# Reading the interface of a minibinder for an M23 peptidase domain

The target is a peptidase M23 domain-containing protein from Limnobacter.

Target sequence: MDFNIEANSHVYSPVFGKVVRIAAPYKSDDRFKGLVIEGLGRYEGYQIKLFYVDPHKEIVGRTVKQGETIGTAQDLTIKYPSITNHVHFEITLNGEQIDPSRFLQEEALCKN

Starting binder, 63 residues: DEEEYVKKKLKEFAEKEGPNEKALKAAIEAIEEFALDEEGSDGMSANMAVSDAEQIYKAVKNQ

A model of the two together, with the target as the first chain:
């Protein structure tokens, strides 16, 4: 799922979880990065992948709260000049892909 | 094999969006650069790669 976002804006964890690895969207272009988060507590079994995010220093291995900043959006227009800047978001539950927009909508409803 | 799947989906999108040779070439080249997640690693899923390729196609087509 693509989230339109201005470059250098903060990106937030959608779950309580642990940042386990840096992700790479390209085979050879290492200017662009991402994050893998494994959910904890009520989010156990969830895995989050985010691409086009510049991660905060020393974040791998850290536990993050839901809504905690995990990095900043990268600038895709450096590679694709006319592109609308965005972050990619993918979520799985026990290895099965789930719709990120439905996940976020359900989380908003459950906050009350 | 996932790369060929992603290219097929992009070509279907391009027919609906409006054929454009420059945009198609740019999006196909981008697909070939993606680190696709064939082993459940830290790369792009096929669905994520399709979504990105479509965004690149639209960006180049509208230049």
């Amino acid at each position: 799922m693509d989230f339109n976002i201005e470059a250098n804006s903060h990106v937030y964890s959608p779950v309580f979880g642990k940042v386990v690895r840096i992700a790479a969207p390209y085979k050879s272009d290492d200017r662009f990065k991402g994050l893998v988060i494994e959910g904890l507590g009520r989010y156990e079994g969830y895995q989050i992948k985010l691409f086009y995010v510049d991660p905060h220093k020393e974040i791998v291995g850290r536990t993050v709260k839901q809504g905690e900043t995990i990095g900043t959006a990268q600038d895709l227009t450096i590679k694709y000049p006319s592109i609308t800047n965005h972050v990619h978001f993918e979520i799985t539950l026990n290895g099965e892909q789930i719709d990120p927009s439905r996940f976020l909508q359900e989380e908003a409803l459950c906050k009350n | 094999d996932e790369e060929e799947y992603v290219k097929k989906k992009l070509k279907e999108f391009a027919e609906k969006e409006g054929p454009n040779e420059k945009a198609l070439k740019a999006a196909i080249e981008a697909i070939e650069e993606f680190a696709l997640d064939e082993e459940g690693s830290d790369g792009m899923s096929a669905n994520m790669a399709v979504s990105d390729a479509e965004q690149i196609y639209k960006a180049v087509k509208n230049q």

The binder's second helix ends beside target Lys27, Lys79 and Tyr80. A long loop then runs along target Pro25 and Tyr26 and past Arg21 and Lys49, and the third helix lies across target Phe51, Tyr52, His86 and His88.

Every structure and outcome here is computed, and no affinity has been measured. Each design makes mutations in the parent, the best binder so far, and is compared with it.

## The loop and its flanking helices

Design 1: what happens with Phe34 to Trp and Ser51 to Asp? Phe34 packs against target Tyr26, and Ser51 hydrogen-bonds to target Asp2.

Result: The pair is predicted to be severely damaging, and the parent stays. No reliable binding pose emerges. Tryptophan may be too bulky, or the new aspartate may repel target Asp2.

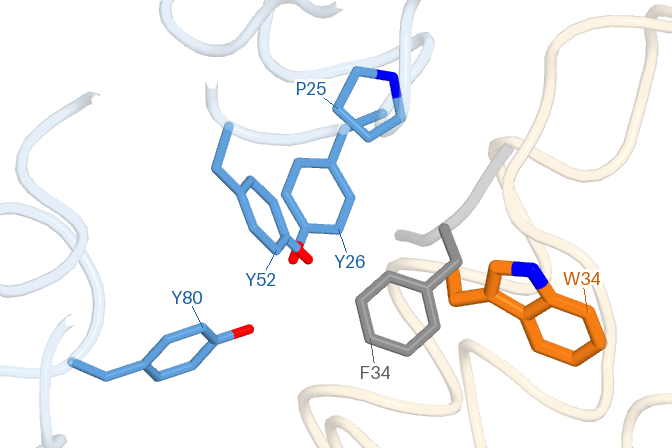
Phe34 to Trp near target Tyr26 and Tyr80, with the old side chain gray, the new one orange and target residues blue. Dashes in these pictures mark polar contacts in a single prediction; the text counts only contacts that most of the models share.

Design 2: how do Glu3 to Phe and Ala30 to Thr fare? Glu3 forms a salt bridge with target Lys27, and Ala30 rests on target Tyr80.

Result: Both are predicted to be tolerated, but neither is kept. The new side chains pack against the same partners, suggesting that the salt bridge is dispensable.

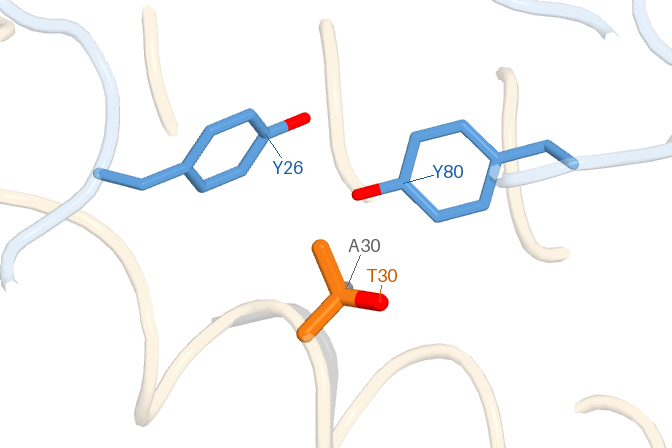
Ala30 to Thr beside target Tyr26 and Tyr80.

## Around the target's histidines

Design 3: what follows from Phe34 to Val and Asp52 to Glu? Phe34 contacts target Tyr26, while Asp52 hydrogen-bonds to target Tyr52, His86 and His88.

Result: Predicted affinity is essentially unchanged, so the parent stands. Val34 still meets target Tyr26, and Glu52 bonds to both histidines. The mutations may each be neutral or may offset one another.

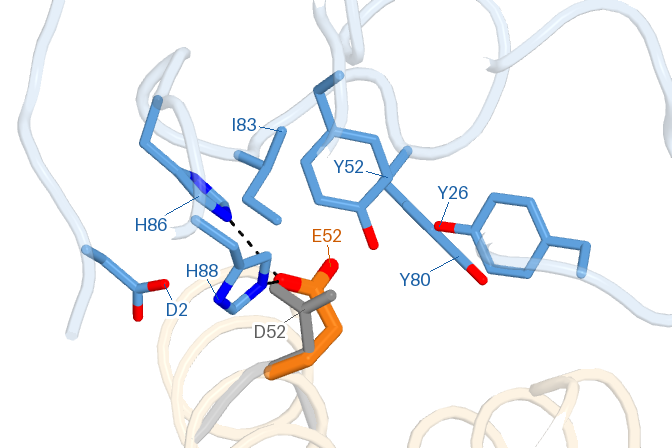
Asp52 to Glu among target Tyr52, His86 and His88.

Design 4: what if Asp52 to Glu comes with Ser41 to Pro? Asp52 bonds to the target's histidines and Tyr52, and the backbone of Ser41 bonds to target Lys49.

Result: This pair is expected to enhance affinity, and both mutations enter the parent. Pro41 keeps the backbone bond and may stiffen the loop. The longer Glu52 packs against target His88 while bonding to both histidines. Either could contribute.

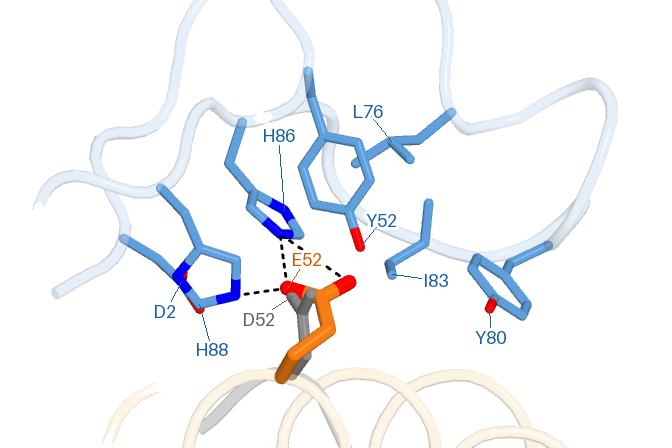
Asp52 to Glu facing target His86 and His88.

Design 5: what is the effect of Glu39 to Ser and Glu52 to Asp? Glu39 only grazes target Lys27, whereas Glu52 engages the target's histidines.

Result: Affinity is expected to fall, and the parent is retained. Ser39 finds no steady partner, and Asp52 still bonds to both histidines. Glutamate's reach may suit the site better, though the contacts do not show why and Ser39 could share the blame.

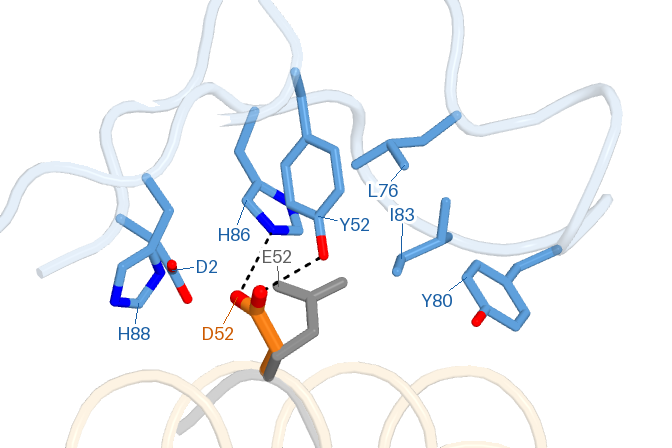
Glu52 to Asp beside target Tyr52, His86 and His88.

Design 6: how does the binder respond to Met44 to Arg and Glu52 to Lys? Met44 packs against target Pro25 and Phe51, and Glu52 bonds to target His86 and His88.

Result: The combination is predicted to be highly damaging and is dropped. Lys52 gains a salt bridge to target Asp2 but loses His88, while Arg44 leaves target Pro25. Positive charge probably fits poorly at one or both sites.

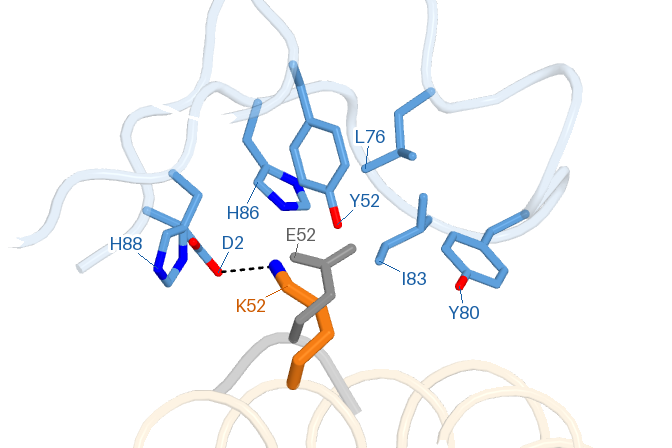
Glu52 to Lys near target Asp2, His86 and His88.

## The surface around target Tyr26 and Lys27

Design 7: what do Glu33 to Lys and Phe34 to Met do? Glu33 forms a salt bridge with target Lys79 and a backbone bond with Lys27, and Phe34 leans on target Tyr26.

Result: They are expected to reduce affinity and are not kept. The backbone bond and tyrosine packing persist, leaving the lost salt bridge as the likelier cause.

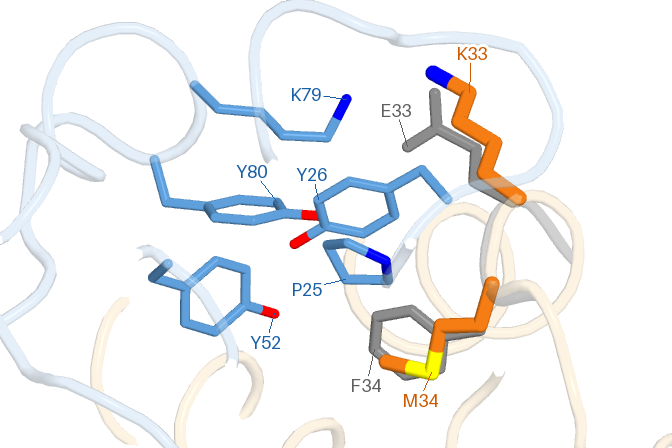
Glu33 to Lys and Phe34 to Met near target Tyr26 and Lys79.

Design 8: and if Phe34 to Met accompanies Glu3 to Arg? Phe34 touches target Tyr26, and Glu3 pairs with target Lys27.

Result: The change is predicted to be advantageous, and both mutations carry forward. Met34 maintains the packing, while Arg3 puts like charge near target Lys27, which hardly explains a gain. New contacts from binder Asp42 to target Ala23, and from the binder's Ser45 backbone to target Glu90, may reflect a better-seated loop.

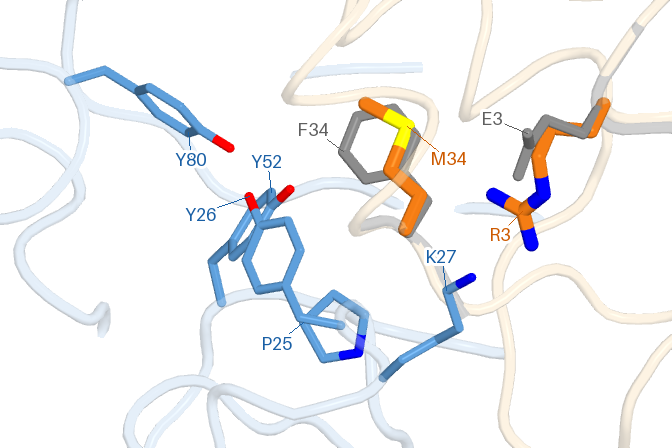
Phe34 to Met and Glu3 to Arg by target Tyr26 and Lys27.

Design 9: what comes of Ala35 to Ile and Asp42 to Asn? Ala35 packs against target Tyr26 and Lys27 and bonds to the Pro25 backbone. Asp42 forms a salt bridge with target Arg21.

Result: A large drop in affinity is expected, so the parent stays. Ile35 touches more of the target, and Asn42 trades the salt bridge for hydrogen bonds. Branched isoleucine may strain the loop, or the lost charge may matter.

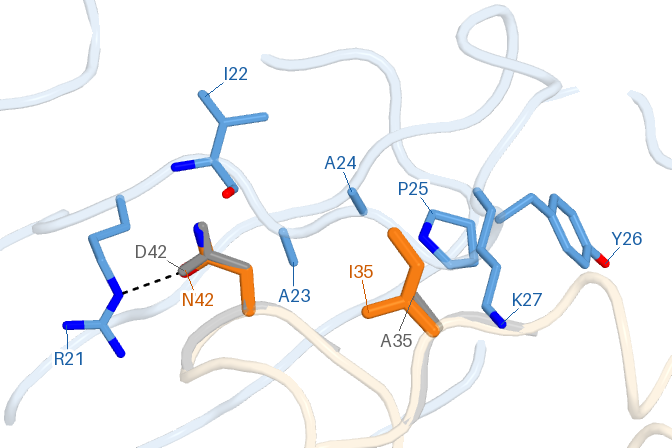
Asp42 to Asn and Ala35 to Ile along target Arg21 through Lys27.

Design 10: where do Glu33 to Arg and Gln55 to Glu lead? Glu33 pairs with target Lys79, and Gln55 hydrogen-bonds to target Asp2 and His86.

Result: These mutations are predicted to be very damaging and are discarded. Arg33 loses the salt bridge, while Glu55 loses its hydrogen bonds and sets an acid beside target Asp2. Both charge changes plausibly hurt.

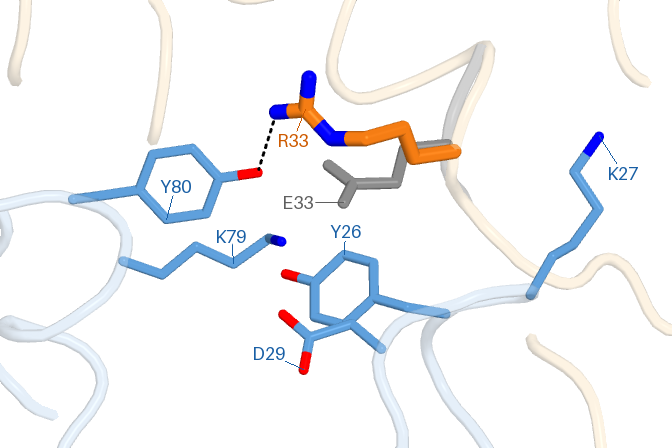
Glu33 to Arg near target Lys27, Asp29 and Lys79.

Design 11: what about Arg3 to Lys and Met34 to Phe? Arg3 lies near target Lys27, and Met34 packs against target Tyr26.

Result: The pair is predicted to be tolerated, and the parent is unchanged. Both new residues keep the same neighbors. Phenylalanine and methionine seem interchangeable, hinting that design 8 owes more to position 3.

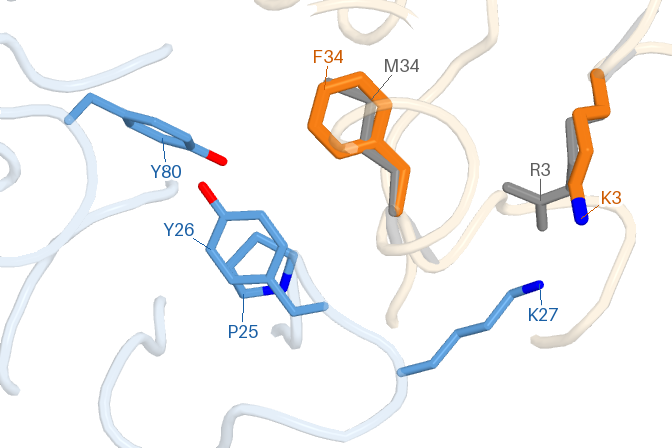
Met34 to Phe and Arg3 to Lys beside target Tyr26 and Lys27.

## The third helix and the loop before it

Design 12: how do Glu52 to Asn and Ala59 to Ser perform? In this parent Glu52 bonds to target His86, and Ala59 packs against target Ser82 and Ile83.

Result: Affinity is expected to fall sharply, and neither is kept. Ser59 preserves its contacts, but Asn52 bonds to target Tyr52 and His88 instead of His86. Losing the acid is the likelier cause.

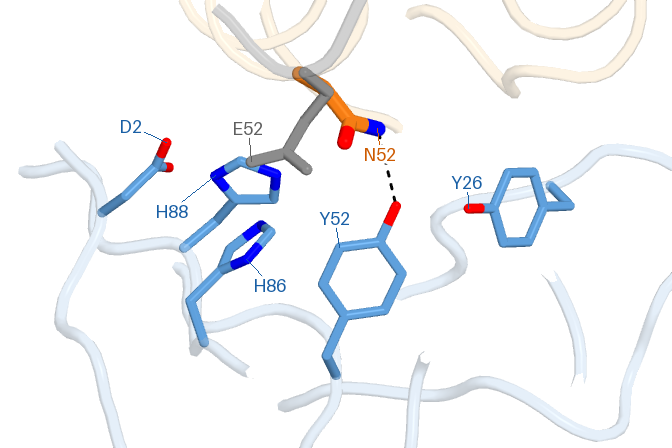
Glu52 to Asn among target Tyr52, His86 and His88.

Design 13: what happens with Glu32 to Asp and Gly43 to Gln? Their backbones bond to target Lys27 and Lys49, respectively.

Result: The pair is expected to reduce affinity and is set aside. Both bonds survive, but binder Met44 loses target Phe51 and nearby contacts shift. The loop may need glycine's flexibility.

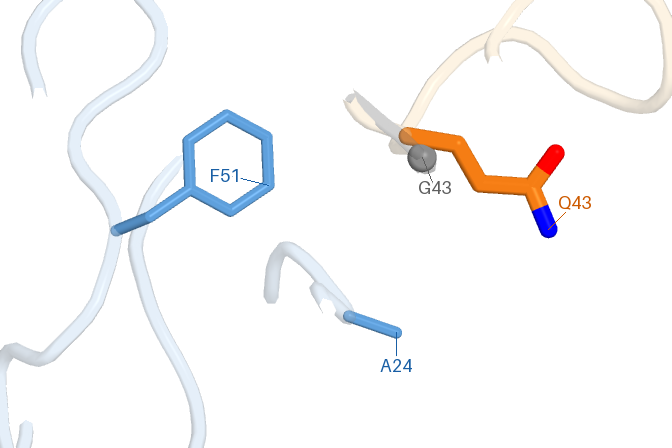
Gly43 to Gln near target Ala24 and Phe51.

Design 14: what is the effect of Ala35 to Lys and Met48 to Ser? Ala35 lies against target Pro25, Tyr26 and Lys27, and Met48 packs against target Phe51, Tyr52 and His88.

Result: Together they are predicted to be advantageous, and both join the parent. Lys35 keeps the backbone bond and adds packing against target Ala24. Ser48 hydrogen-bonds to target His88 and Glu90, a polar pair that may prefer a hydroxyl to methionine. Either mutation could drive the gain, which comes despite binder Asp42 losing its salt bridge.

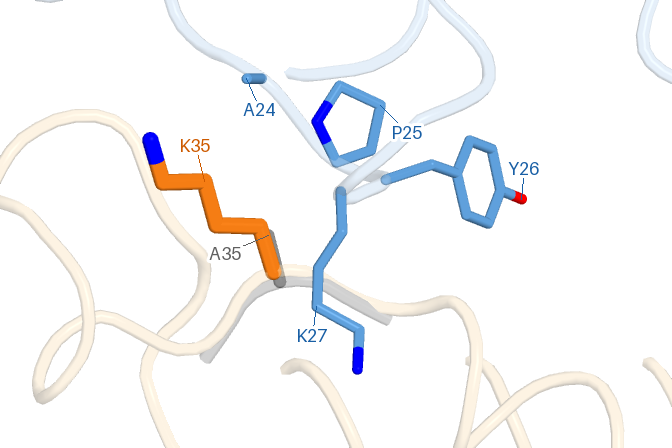
Ala35 to Lys along target Ala24, Pro25, Tyr26 and Lys27.

## The target's tyrosines and their neighbors

Design 15: what follows from Glu52 to Tyr and Gln63 to Arg? Glu52 bonds to both target histidines, and Gln63 touches target Ser82.

Result: The prediction is heavily damaging, so the parent remains. Arg63 hydrogen-bonds to target Ser82. The new tyrosine packs against target Tyr52 and Leu76 but abandons the histidines, probably the main cost.

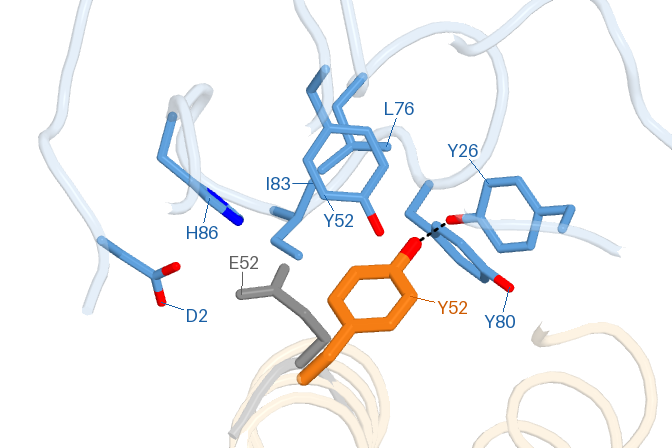
Glu52 to Tyr near target Tyr52, Leu76 and His86.

Design 16: how do Arg3 to Met and Ala30 to Asn fare? Arg3 sits near target Lys27, and Ala30 packs against target Tyr80.

Result: Lower affinity is expected, and both are dropped. Met3 scarcely reaches target Lys27, and Asn30 hydrogen-bonds to target Tyr80. That bond may be a poor trade for packing, or the charge at position 3 may be missed.

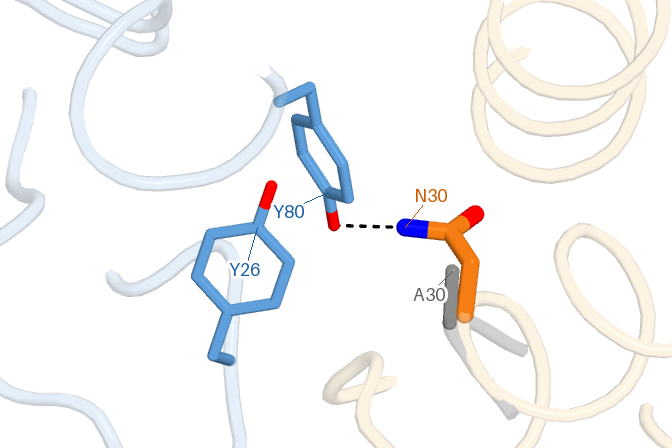
Ala30 to Asn beside target Tyr26 and Tyr80.

Design 17: what do Lys35 to Gln and Glu52 to Met bring? Lys35 packs against target Ala24, Tyr26 and Lys27, and Glu52 bonds to the target's histidines.

Result: The pair is predicted to be damaging and is not kept. Gln35 retains most contacts. Met52 packs widely, reaching target Leu76, Tyr80 and Ile83, which may only partly offset the lost histidine bonds.

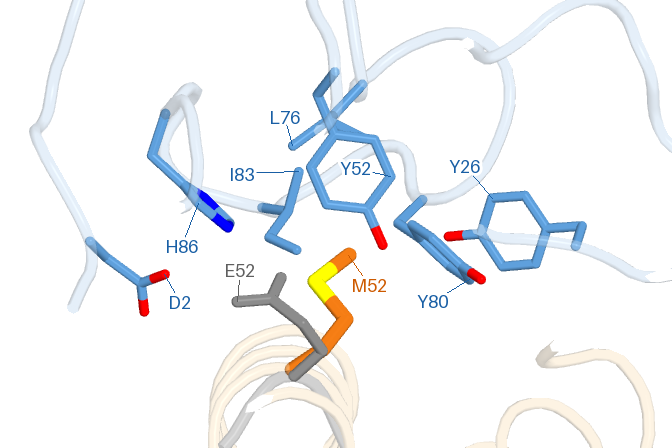
Glu52 to Met among target Leu76, Tyr80, Ile83 and His86.

Design 18: what if Asp42 to Tyr is paired with Glu52 to Ala? Asp42 lies against target Ala23 and Ala24, and Glu52 bonds to target His86 and His88.

Result: This is expected to reduce affinity greatly, and the parent stays. Ala52 only brushes target Tyr52. Tyr42 shifts onto target Arg21 and Val36, and binder Pro41 loses its bond to target Lys49. Both the vacated histidine site and a disturbed loop could contribute.

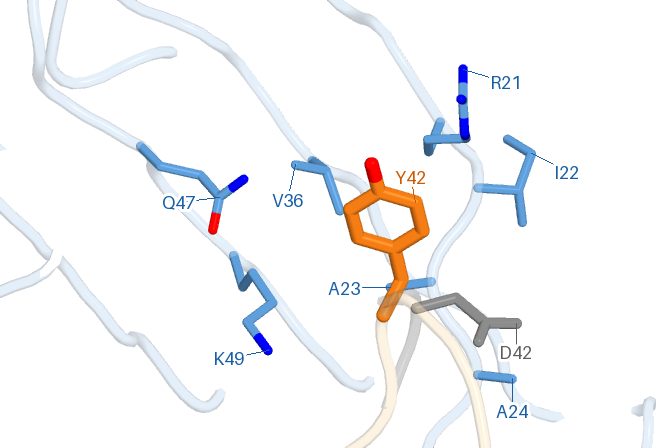
Asp42 to Tyr near target Arg21, Ala23, Ala24 and Val36.

## What the target wants

Design 14 is the best overall, with a confidently modelled interface and far better predicted binding than the start. It carries Arg3, Met34, Lys35, Pro41, Ser48 and Glu52.

Final sequence: DEREYVKKKLKEFAEKEGPNEKALKAAIEAIEEMKLDEEGPDGMSANSAVSEAEQIYKAVKNQ

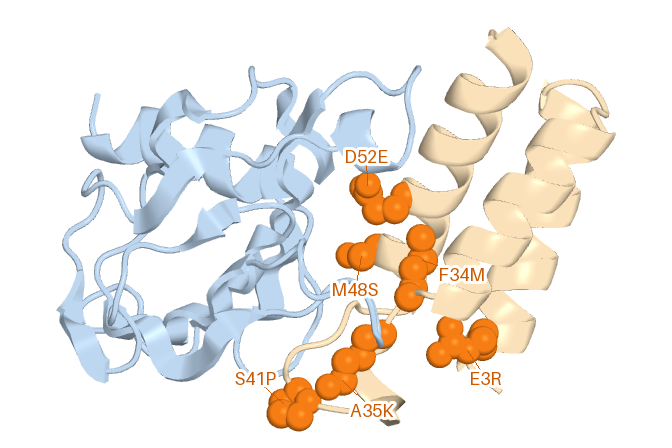
The final complex, with the target pale blue, the binder pale orange and side chains that differ from the start as orange spheres.

Because mutations come in pairs, individual preferences are inferences. The predictions favor an acid at binder position 52, probably glutamate, facing target His86 and His88, and a small hydroxyl at 48 for target His88 and Glu90. They also favor Glu33 opposite target Lys79, a small residue at 30 against target Tyr80, and perhaps a positive charge at 3.

In the binder's loop, they favor methionine or phenylalanine at 34 against target Tyr26, unbranched lysine at 35, and methionine at 44 over target Pro25 and Phe51. Pro41, Asp42 and Gly43 appear to suit the backbone bonds to target Lys49 and Ala24.

The predictions argue against removing the acid at 52 or reversing the charge at 33. They also counsel caution with large rings at 34 or 42, isoleucine at 35, and acids at 51 or 55 beside target Asp2.